# Maturing an Antibody Fv Against a GrlR Family Protein

The target was a GrlR family regulatory protein from the bacterium Shewanella algae; the sequence below may be only one domain of it.

Target sequence: MLVDGIYKVSFGSNVGMSGQGLVTISNGSVNGGDFGYLYQGAIKESSSGLEATLNISQHDKSAQSVFGSLTNFTLVLGGTLLNDKSFNVSGAVAEQPGLQITINGFFLKPLV

The binder was an antibody Fv, a heavy-chain and a light-chain variable domain paired together. Residues are numbered sequentially along each chain as shown, not by an antibody numbering scheme.

Starting design: VH: EVQLVESGGGLVQPGGSLRLSCAASGFTFRLSYMHWVRQAPGKGLEWVASIVTTVGKTYYADSVKGRFTISADTSKNTAYLQMNSLRAEDTAVYYCARQPILFDSLNAFNYWGQGTLVTVSS VL: DIQMTQSPSSLSASVGDRVTITCRASQSIGNVLAWYQQKPGKAPKLLIYSASSLQSGVPSRFSGSRSGTDFTLTISSLQPEDFATYYCQQNYSPYGTFGQGTKVEIK

This is the structural model for those sequences.
């Protein structure tokens, strides 16, 4: 069971770019971002492991994602809890399945 | 094991409508891209439409945009293609095909149905 | 929009011949290219995925390779069951564009 909190996320794509961001996770709801993009979606546990869907949208037109010029896209992710405060997921951009990403998440602080 | 079974093809007049079904089994339907690919008699393969079953996002070839609608019912492991305003050039065998989203990373259509024939003729 | 240019459109060959078929992508697609075999009246069958990875159950006489945006399917020694039409497909973006096909006929 992944605990609610503020998480640091670190990610890398198969096109060689990486990045970091912050998210809140509250009852499976995921909200956060980085200096250029917002992250919004859901994360859940199922019989097949951890699953997540995230909508990623640009809020700073000068920014590029780990996939270059994409401004709005959806991630479909699967993976595992490492413990109740950390996870590893990977998957693809739904709109462009050749673009793949790996994300590690680590608990920082509880929500208020 | 894995099966994809198309149905709903037939003869229809120009301007008419048909709904194709693709019943799936033997894989995790909710973690798939489902595709419709058509092949006109004596011609090559043409991608028509796709749906990401996990999130419901849909994509269409320009040749069918506005006339065809792809959908999926994950409770029934079935994809659909609603075809409206049919034209003679839509005459083809329509295949459904599956591509995995997670855990396989193939980026290819690894399973195909047998196809269903749609004939648009006066 | 990614265009896939496949050549030749047809070829005649004898059993035992080495056969090569090429596809060129109009832009970079990495290794996200598949090859399919289709026999008359049958659905296509996946042969090669990720440009060079052999699908399970496919004979080792089939191989795929990439040089930049040029992709090649090779049949090292053509067998009677290999007379079919072959298609390349990019699935990088936007959504599964196919080459026009190559018909391999008996000489």
């Amino acid at each position: 069971m992944l605990v609610d909190g503020i998480y640091k996320v670190s990610f890398g794509s198969n096109v060689g770019m990486s990045g970091q961001g912050l998210v809140t996770i509250s009852n499976g709801s995921v909200n956060g971002g980085d200096f250029g993009y917002l992250y919004q979606g859901a994360i859940k546990e199922s019989s097949s492991g951890l699953e997540a869907t995230l909508n990623i949208s640009q809020h700073d037109k000068s920014a590029q994602s780990v996939f270059g010029s994409l401004t709005n896209f959806t991630l479909v992710l699967g993976g595992t809890l490492l413990n109740d405060k950390s996870f590893n997921v990977s998957g693809a951009v739904a709109e462009q399945p050749g673009l793949q990403i790996t994300i590690n998440g680590f608990f920082l602080k509880p929500l208020v | 094991e894995v099966q994809l079974v198309e149905s709903g093809g037939g003869l229809v007049q120009p301007g008419g409508s048909l709904r194709l079904s693709c019943a799936a089994s033997g894989f995790t339907f909710r973690l798939s891209y489902m595709h419709w690919v058509r092949q006109a008699p004596g011609k090559g393969l043409e991608w028509v439409a796709s749906i990401v079953t996990t999130v419901g996002k849909t994509y269409y070839a320009d040749s069918v945009k506005g006339r065809f609608t792809i959908s999926a019912d994950t409770s029934k492991n079935t994809a659909y293609l609603q075809m409206n305003s049919l034209r003679a050039e839509d005459t083809a065998v329509y295949y459904c095909a599956r591509q995995p989203i997670l855990f396989d990373s193939l980026n290819a259509f690894n399973y195909w149905g047998q196809g269903t024939l749609v004939t648009v003729s006066s | 929009d990614i265009q896939m240019t496949q050549s030749p459109s047809s070829l005649s060959a004898s059993v035992g011949d080495r056969v090569t078929i090429t596809c060129r992508a109009s832009q970079s697609i990495g290794n996200v290219l598949a090859w399919y075999q289709q026999k008359p009246g049958k659905a296509p069958k996946l042969l090669i995925y990720s440009a060079s990875s052999l699908q399970s159950g496919v004979p080792s006489r089939f191989s795929g390779s990439r040089s930049g945006t040029d992709f090649t399917l090779t049949i090292s020694s053509l067998q009677p069951e290999d007379f079919a039409t072959y298609y390349c497909q990019q699935n990088y973006s936007p959504y599964g564009t196919f080459g026009q096909g190559t018909k391999v006929e008996i000489k």

Structures and outcomes alike were computed, from models and interface scores, and nothing here was measured in the laboratory.

The site on the target combined strand residues (S13, K44, E51 to T53, T74, V76 to G78, S90, I101, T102) with loop residues (N14, V15, S48 and the run from G91 to Q100). Much of it was small or hydrophobic: V76, L77, A94, P97 and L99 offered greasy surface, and the glycines left the backbone open. Two acids, E51 and E95, supplied negative charge, while K44 was a lone positive neighbor.

In the starting model, heavy-chain R30 paired with target E51, and heavy-chain K57 paired with target E95 and hydrogen-bonded to T74. Heavy-chain Y33 lay against P97, V52 against A94, V55 against T53, and T54 and I101 against V76. On the light chain, Y92 covered G98 and L99. Each mutant below was compared with the template, meaning the best design up to that point.

1. The first mutant carried heavy-chain V55I and K57I, both in CDR-H2, and light-chain P94T in CDR-L3. It was predicted to diminish binding greatly, so the template stayed as it was. In the template, V55 touched target T53, K57 held the salt bridge to E95 and the hydrogen bond to T74, and P94 only grazed E95. The model did not place any of the three new side chains reliably, so their contacts could not be read. A likely contributor was K57I, since isoleucine has no charge to offer E95, but the three mutations were not separated.

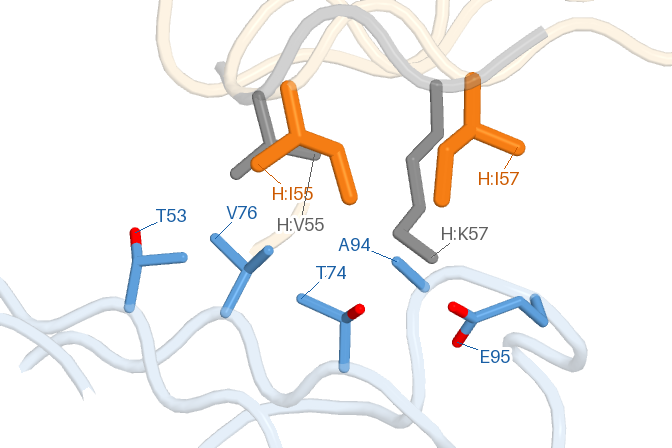
Heavy-chain V55I and K57I near target T53, T74, V76, A94 and E95, with the old side chains in gray, the new ones in orange and the target's residues in blue. Each close-up shows one of several predicted models, with close polar atoms joined by dashes; the text follows the consensus of the predictions, so the two can differ.

2. The next mutant paired heavy-chain V52L in CDR-H2 with heavy-chain N107Y in CDR-H3. It ranked far lower than the template, which was kept. V52 had rested on target A94, and N107 had sat at the edge of the site with only light contact to P97, G98 and Q100. Neither replacement settled into a trustworthy position. Both mutations added bulk, tyrosine much more than leucine, and crowding may have been the trouble, although the contacts could not confirm it.

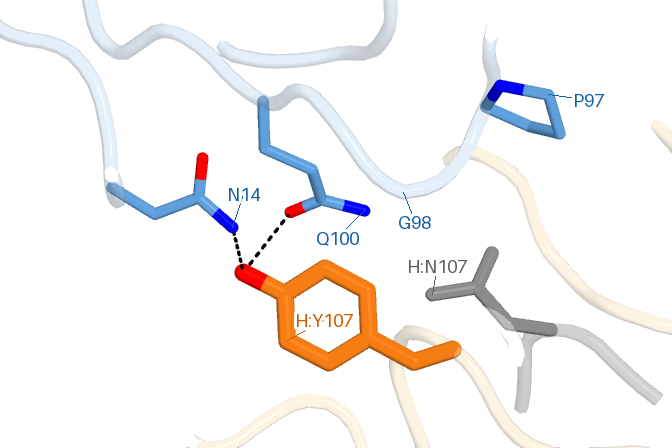
Heavy-chain N107Y near target N14, P97, G98 and Q100.

3. Here heavy-chain Y33K in CDR-H1 was joined by light-chain N91L in CDR-L3. The pair was expected to hurt binding, and the template did not change. Heavy-chain Y33 had laid its ring on target P97, while light-chain N91 had made slight contact with P97 and G98. The new lysine and leucine were both modelled without a dependable position. Lysine has no aromatic face to set against a proline, which may explain part of the loss; the share due to N91L was unknown.

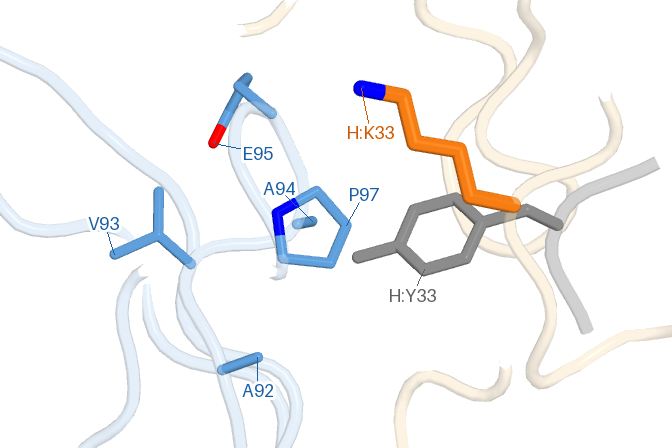
Heavy-chain Y33K near target A92, V93, A94, E95 and P97.

4. This mutant changed only the light chain: G30Y in CDR-L1 and Y92W in CDR-L3. It was predicted to boost binding and became the new template. G30 had no side chain and no lasting contact with the target; Y30 lay on target V15. Y92 had covered G98 and L99, and W92 kept both while adding V15 and Q96. The gain probably came from the extra aromatic surface over this mostly nonpolar patch, though the two mutations could not be credited separately.

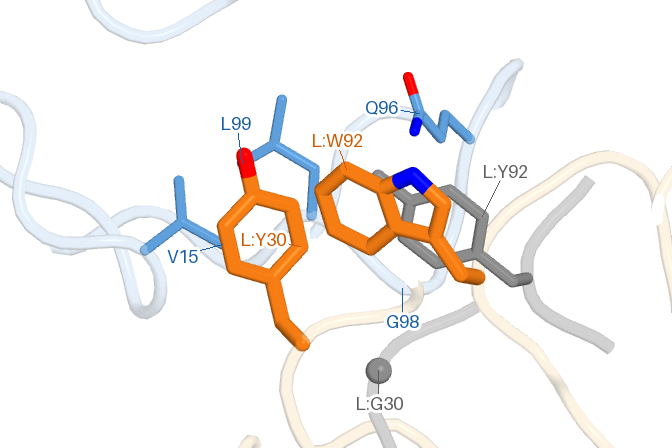
Light-chain Y92W and G30Y near target V15, Q96, G98 and L99.

5. On that template, heavy-chain V55I in CDR-H2 and F103Y in CDR-H3 were combined with light-chain P94A in CDR-L3. The mutant ranked higher and replaced the template. V55 had only skimmed its neighbors, whereas I55 settled on target T74 and V76. Residue 103 had no stable target contact before or after, and A94 of the light chain gained contact with P97. Heavy-chain Y33 also formed a side-chain hydrogen bond to the backbone of A94, while light-chain Y95 lost its own bond there and its contact with P97. The larger hydrophobic side chain at position 55 may have helped, but it was not tested alone.

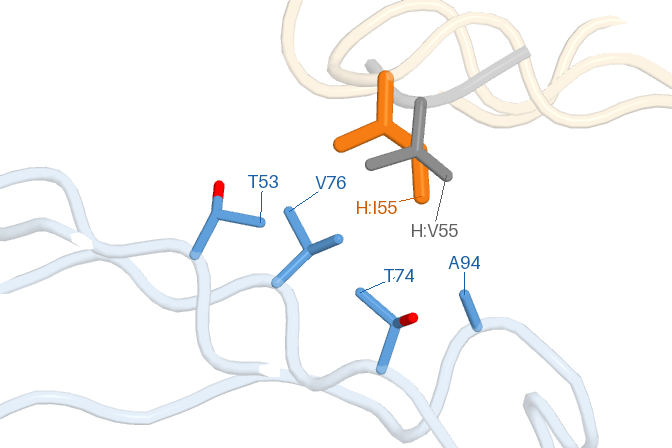
Heavy-chain V55I near target T53, T74, V76 and A94.

6. Heavy-chain T54K in CDR-H2 and light-chain Y30H in CDR-L1 were tried together. Binding was predicted to stay about level, and the template was retained. T54 had touched target V76; K54 kept that contact and added a salt bridge to E51. H30 remained on V15, as Y30 had been. The new charge pair may have brought little because heavy-chain R30 already served E51 in the starting model.

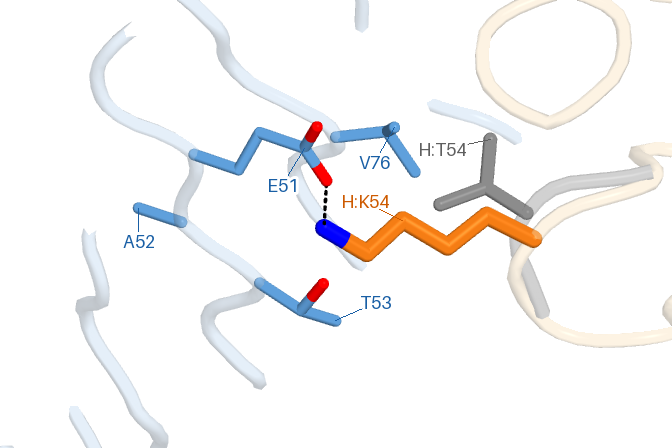
Heavy-chain T54K near target E51, A52, T53 and V76.

7. Three mutations came next: heavy-chain T28N in CDR-H1, heavy-chain T54S in CDR-H2 and light-chain W92Y in CDR-L3. Together they were expected to hurt binding, so the template stood. N28 gained a hydrogen bond to target S48, where T28 had no steady partner. Against that, S54 only grazed V76, and Y92 kept L99 and its backbone bond with G98 but gave up its packing on V15, Q96 and G98. Contacts from heavy-chain I55 to T74 and from K57 to E95 also disappeared, though L31, Y33 and V52 gained some. The smaller side chains at 54 and 92 plausibly cost more surface than N28 returned.

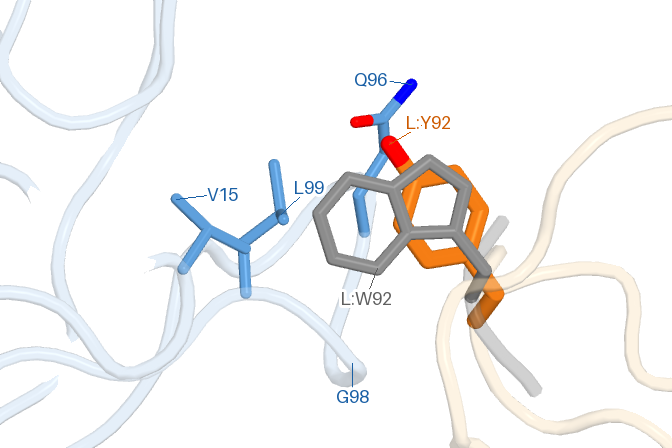
Light-chain W92Y near target V15, Q96, G98 and L99.

8. This mutant held two heavy-chain mutations, Y59M in CDR-H2 and I101S in CDR-H3. It ranked lower than the template, which was not replaced. Y59 had hydrogen-bonded through its side chain to the backbone of target A94; M59 barely reached that residue. I101 had rested on V76, and S101 held no lasting contact. Heavy-chain L102 and Y103 picked up new packing on V76, G78 and G79, evidently without making up the difference. Small, polar serine was probably a poor substitute for isoleucine beside a valine, but Y59M may have contributed as well.

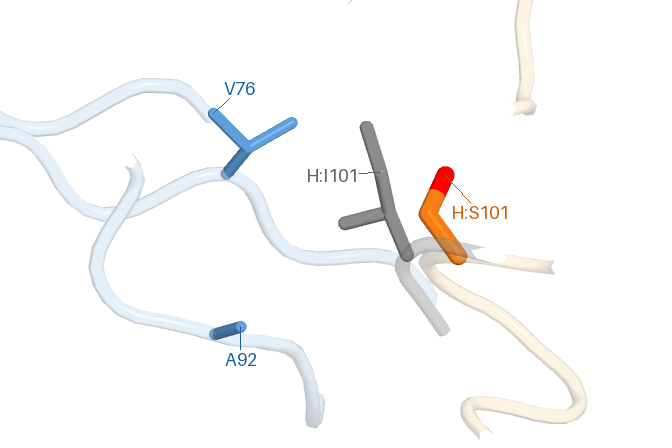
Heavy-chain I101S near target V76 and A92.

9. Heavy-chain T28N in CDR-H1 returned, now with heavy-chain Y59W in CDR-H2. The mutant was predicted to boost binding and became the new template. This time N28 only brushed target S48. Y59 had held a hydrogen bond to the backbone of A94; W59 gave that up and packed across A94 and E95 instead. Heavy-chain L31 also came to rest on G78. Tryptophan's broader surface may have outweighed the lost bond, with the role of T28N left open.

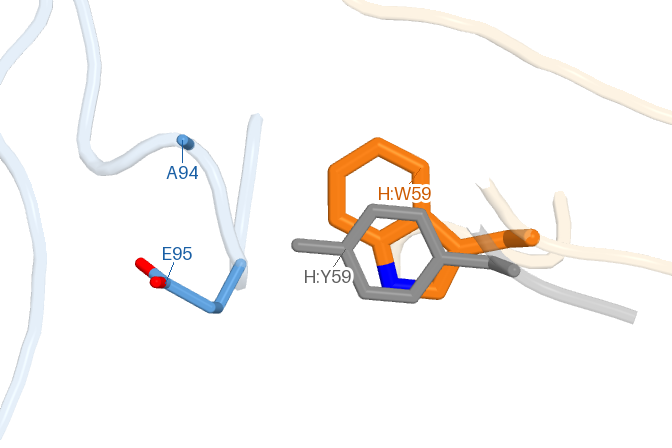
Heavy-chain Y59W near target A94 and E95.

10. Two light-chain mutations followed, N31S in CDR-L1 and W92Y in CDR-L3. They were expected to hurt binding, and the template was carried on. Residue 31 had no steady target contact in either form. Y92 kept target Q96, L99 and the backbone bond with G98, but lost its packing on V15 and G98; heavy-chain I55 also came away from T74. The smaller aromatic at 92 was therefore the likelier culprit, though not a proven one.

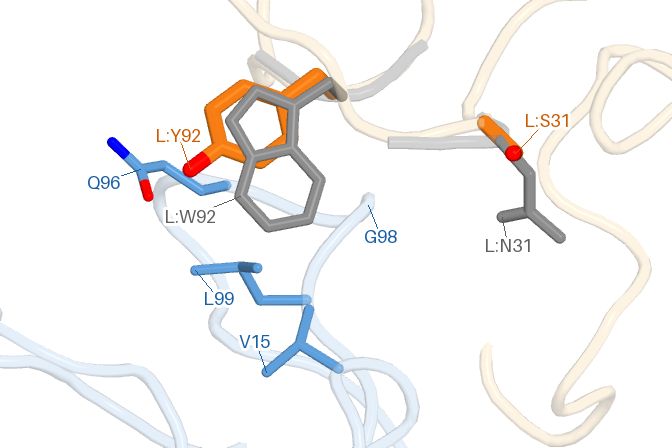
Light-chain W92Y and N31S near target V15, Q96, G98 and L99.

11. Heavy-chain T54Q in CDR-H2 was combined with light-chain V32I in CDR-L1. The mutant ranked higher and became the new template. T54 had touched only target V76. Q54 kept that contact, hydrogen-bonded to T53, and used its side chain to bond to the backbone of L77. I32 stayed on G98, as V32 had. Elsewhere, heavy-chain V52 reached V76, I101 reached L77, and the backbone of Y103 bonded to S90. The longer, polar glutamine probably suited a spot with both a greasy residue and hydrogen-bonding partners, although V32I was not isolated.

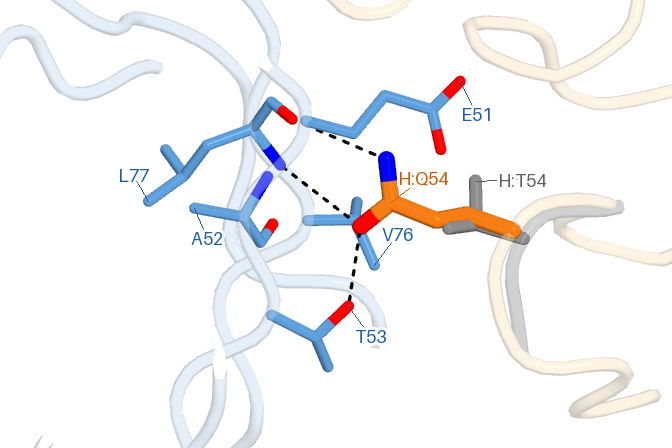
Heavy-chain T54Q near target E51, A52, T53, V76 and L77.

12. The light chain was then altered by Y30L in CDR-L1 and A94K in CDR-L3. Binding was predicted to fall sharply, so the template remained. Y30 had lain on target V15, which L30 hardly reached. A94 had made light contact with E95 and P97, and K94 found no stable partner. Heavy-chain Q54 lost its bond to the backbone of L77, while I55 and I101 let go of T74 and L77. Losing the aromatic ring at position 30 may have mattered, but so large a drop was not fully explained.

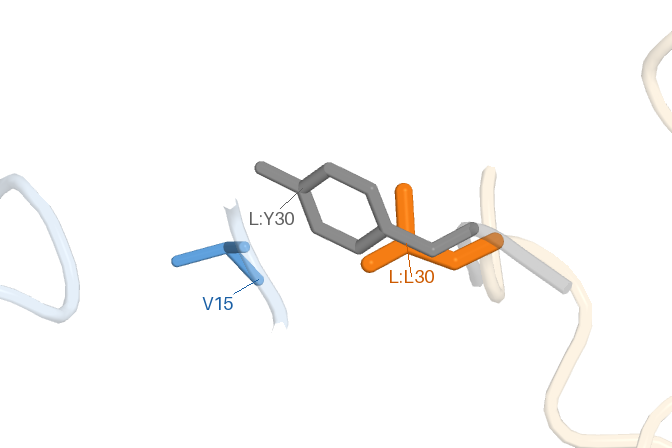
Light-chain Y30L near target V15.

13. Heavy-chain Y103F in CDR-H3 and light-chain W92Y in CDR-L3 made up this mutant. It ranked lower, leaving the template in place. Y103 had packed on target S13, N14, S90, Q100, I101 and T102; F103 kept all but S90, and its backbone bond to S90 survived. Y92 gained a hydrogen bond to Q96 but lost packing on V15 and G98, and heavy-chain I55 left T74. Phenylalanine lacks tyrosine's hydroxyl, perhaps a drawback among polar neighbors, yet W92Y could equally account for the result.

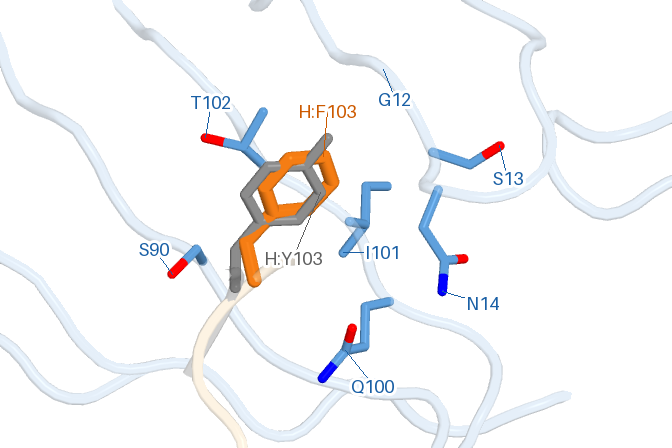
Heavy-chain Y103F near target G12, S13, N14, S90, Q100, I101 and T102.

14. Heavy-chain I101L in CDR-H3 was paired with light-chain N91F in CDR-L3. The mutant was predicted to diminish binding greatly, and the template was kept. I101 had packed on target V76, L77 and G91, but L101 held only V76. At light-chain 91, the backbone bond with G98 was unchanged. Heavy-chain Y33, Q54 and I55 each lost a contact, with A94, the backbone of L77 and T74 respectively. Leucine's different shape may have fitted less well, but the contacts did not show how much harm came from the bulky F91.

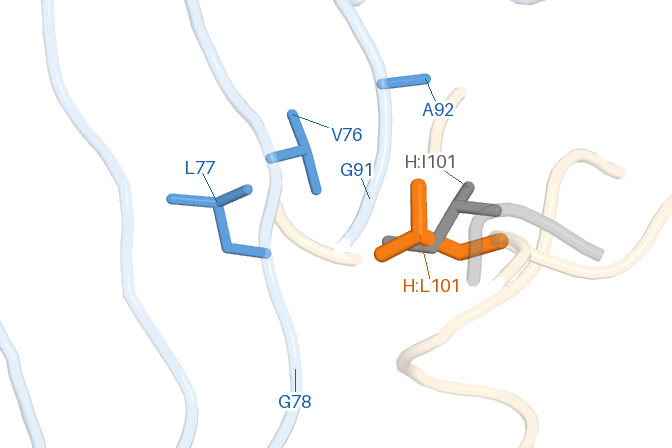
Heavy-chain I101L near target V76, L77, G78, G91 and A92.

15. Light-chain Y30R in CDR-L1 came with light-chain S93G in CDR-L3. Together they were expected to hurt binding, and the template was unchanged. R30 still lay on target V15, and G93 touched the loop as lightly as S93 had. The visible losses were on the heavy chain: I55 from T74, the backbone bond of L102 to Q100, and Y103 from T102. A charged arginine may be a weaker match for valine than tyrosine, but the local contacts did not settle the matter.

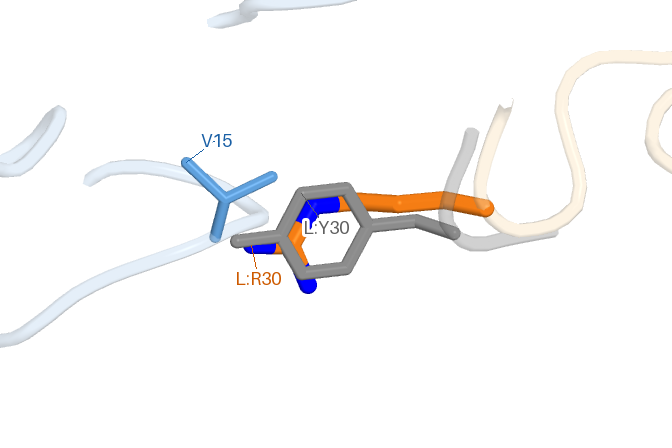
Light-chain Y30R near target V15.

16. This mutant joined heavy-chain K57R in CDR-H2 to light-chain A94H in CDR-L3. It was predicted to bind about as well as the template, which was retained. R57 preserved the salt bridge to target E95 and added a hydrogen bond to T74, and H94 packed on P97. Heavy-chain I55, L102 and Y103 each lost one contact. Keeping a positive charge opposite E95 probably helped to hold the result level.

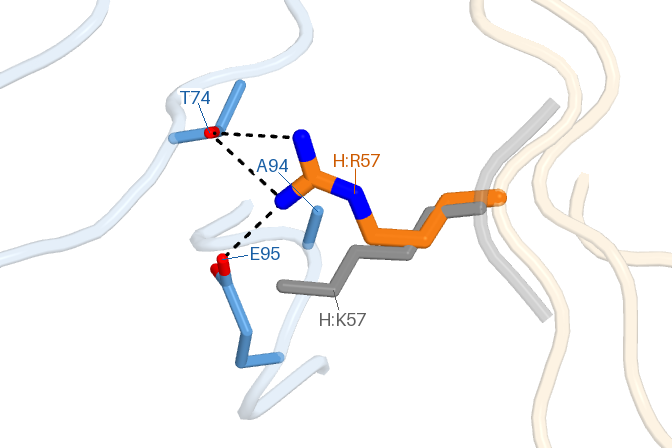
Heavy-chain K57R near target T74, A94 and E95.

17. Heavy-chain L31G in CDR-H1 was combined with light-chain S93T in CDR-L3. The mutant ranked lower, and the template stood. L31 had packed on target G78, a contact G31 could not keep; T93 grazed P97 just as S93 had. Heavy-chain R30 lost its packing on E51, and Y33 and Q54 lost side-chain bonds to the backbones of V93 and L77, despite new packing by I101 and L102. Removing the leucine side chain was the likelier cause, since little changed at 93.

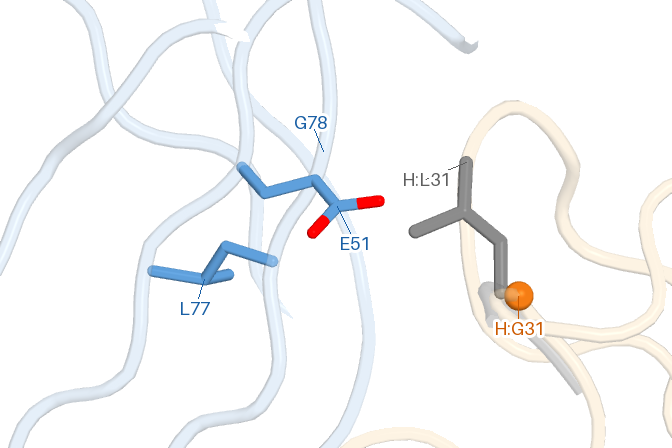
Heavy-chain L31G near target E51, L77 and G78.

The best design was therefore the template set by mutant 11, with heavy-chain T28N, T54Q, V55I, Y59W and F103Y and light-chain G30Y, V32I, Y92W and P94A. It was predicted to bind far better than the starting design.

Final design: VH: EVQLVESGGGLVQPGGSLRLSCAASGFNFRLSYMHWVRQAPGKGLEWVASIVTQIGKTWYADSVKGRFTISADTSKNTAYLQMNSLRAEDTAVYYCARQPILYDSLNAFNYWGQGTLVTVSS VL: DIQMTQSPSSLSASVGDRVTITCRASQSIYNILAWYQQKPGKAPKLLIYSASSLQSGVPSRFSGSRSGTDFTLTISSLQPEDFATYYCQQNWSAYGTFGQGTKVEIK

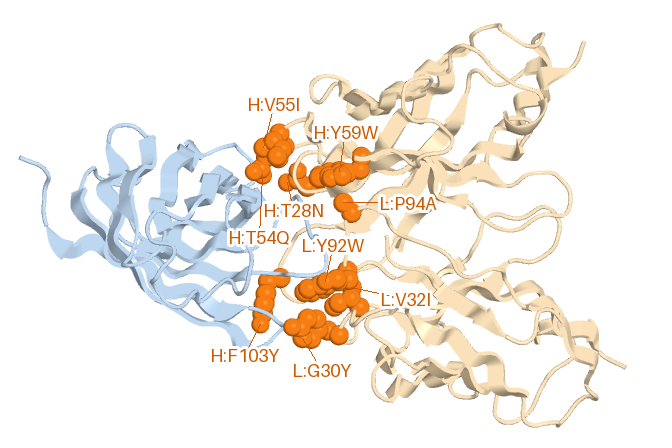
The whole final complex, with the target in pale blue, the binder in pale orange and the side chains that differ from the start shown as orange spheres.

What did this target want from a binder? The predictions favored hydrophobic side chains facing V76 and its neighbors: isoleucine at heavy-chain 55 and 101, and leucine at 31 against G78. Serine or leucine at 101 appeared only in mutants that ranked lower. At heavy-chain 54, glutamine looked best, joining contact with V76 to hydrogen bonds; lysine there was about neutral, and serine came with a loss.

Around A94 to L99, the predictions favored aromatic residues: tyrosine at heavy-chain 33 and tryptophan at heavy-chain 59 and light-chain 92. The case at light-chain 92 was the most consistent, because tyrosine ranked lower in three different combinations. Near V15, tyrosine at light-chain 30 was favored; histidine seemed tolerable, while leucine and arginine came with losses.

Charge was best placed opposite the acids. Heavy-chain R30 faced E51, though with K44 uncomfortably close, and position 57 accepted lysine or arginine opposite E95, whereas a mutant with isoleucine there ranked far lower. The predictions also advised against trimming side chains that cover the site and against forcing bulk into heavy-chain 52 or 107. Most mutations were tested in company, so these lessons remain inferences, and whether any of the designs truly binds is unknown.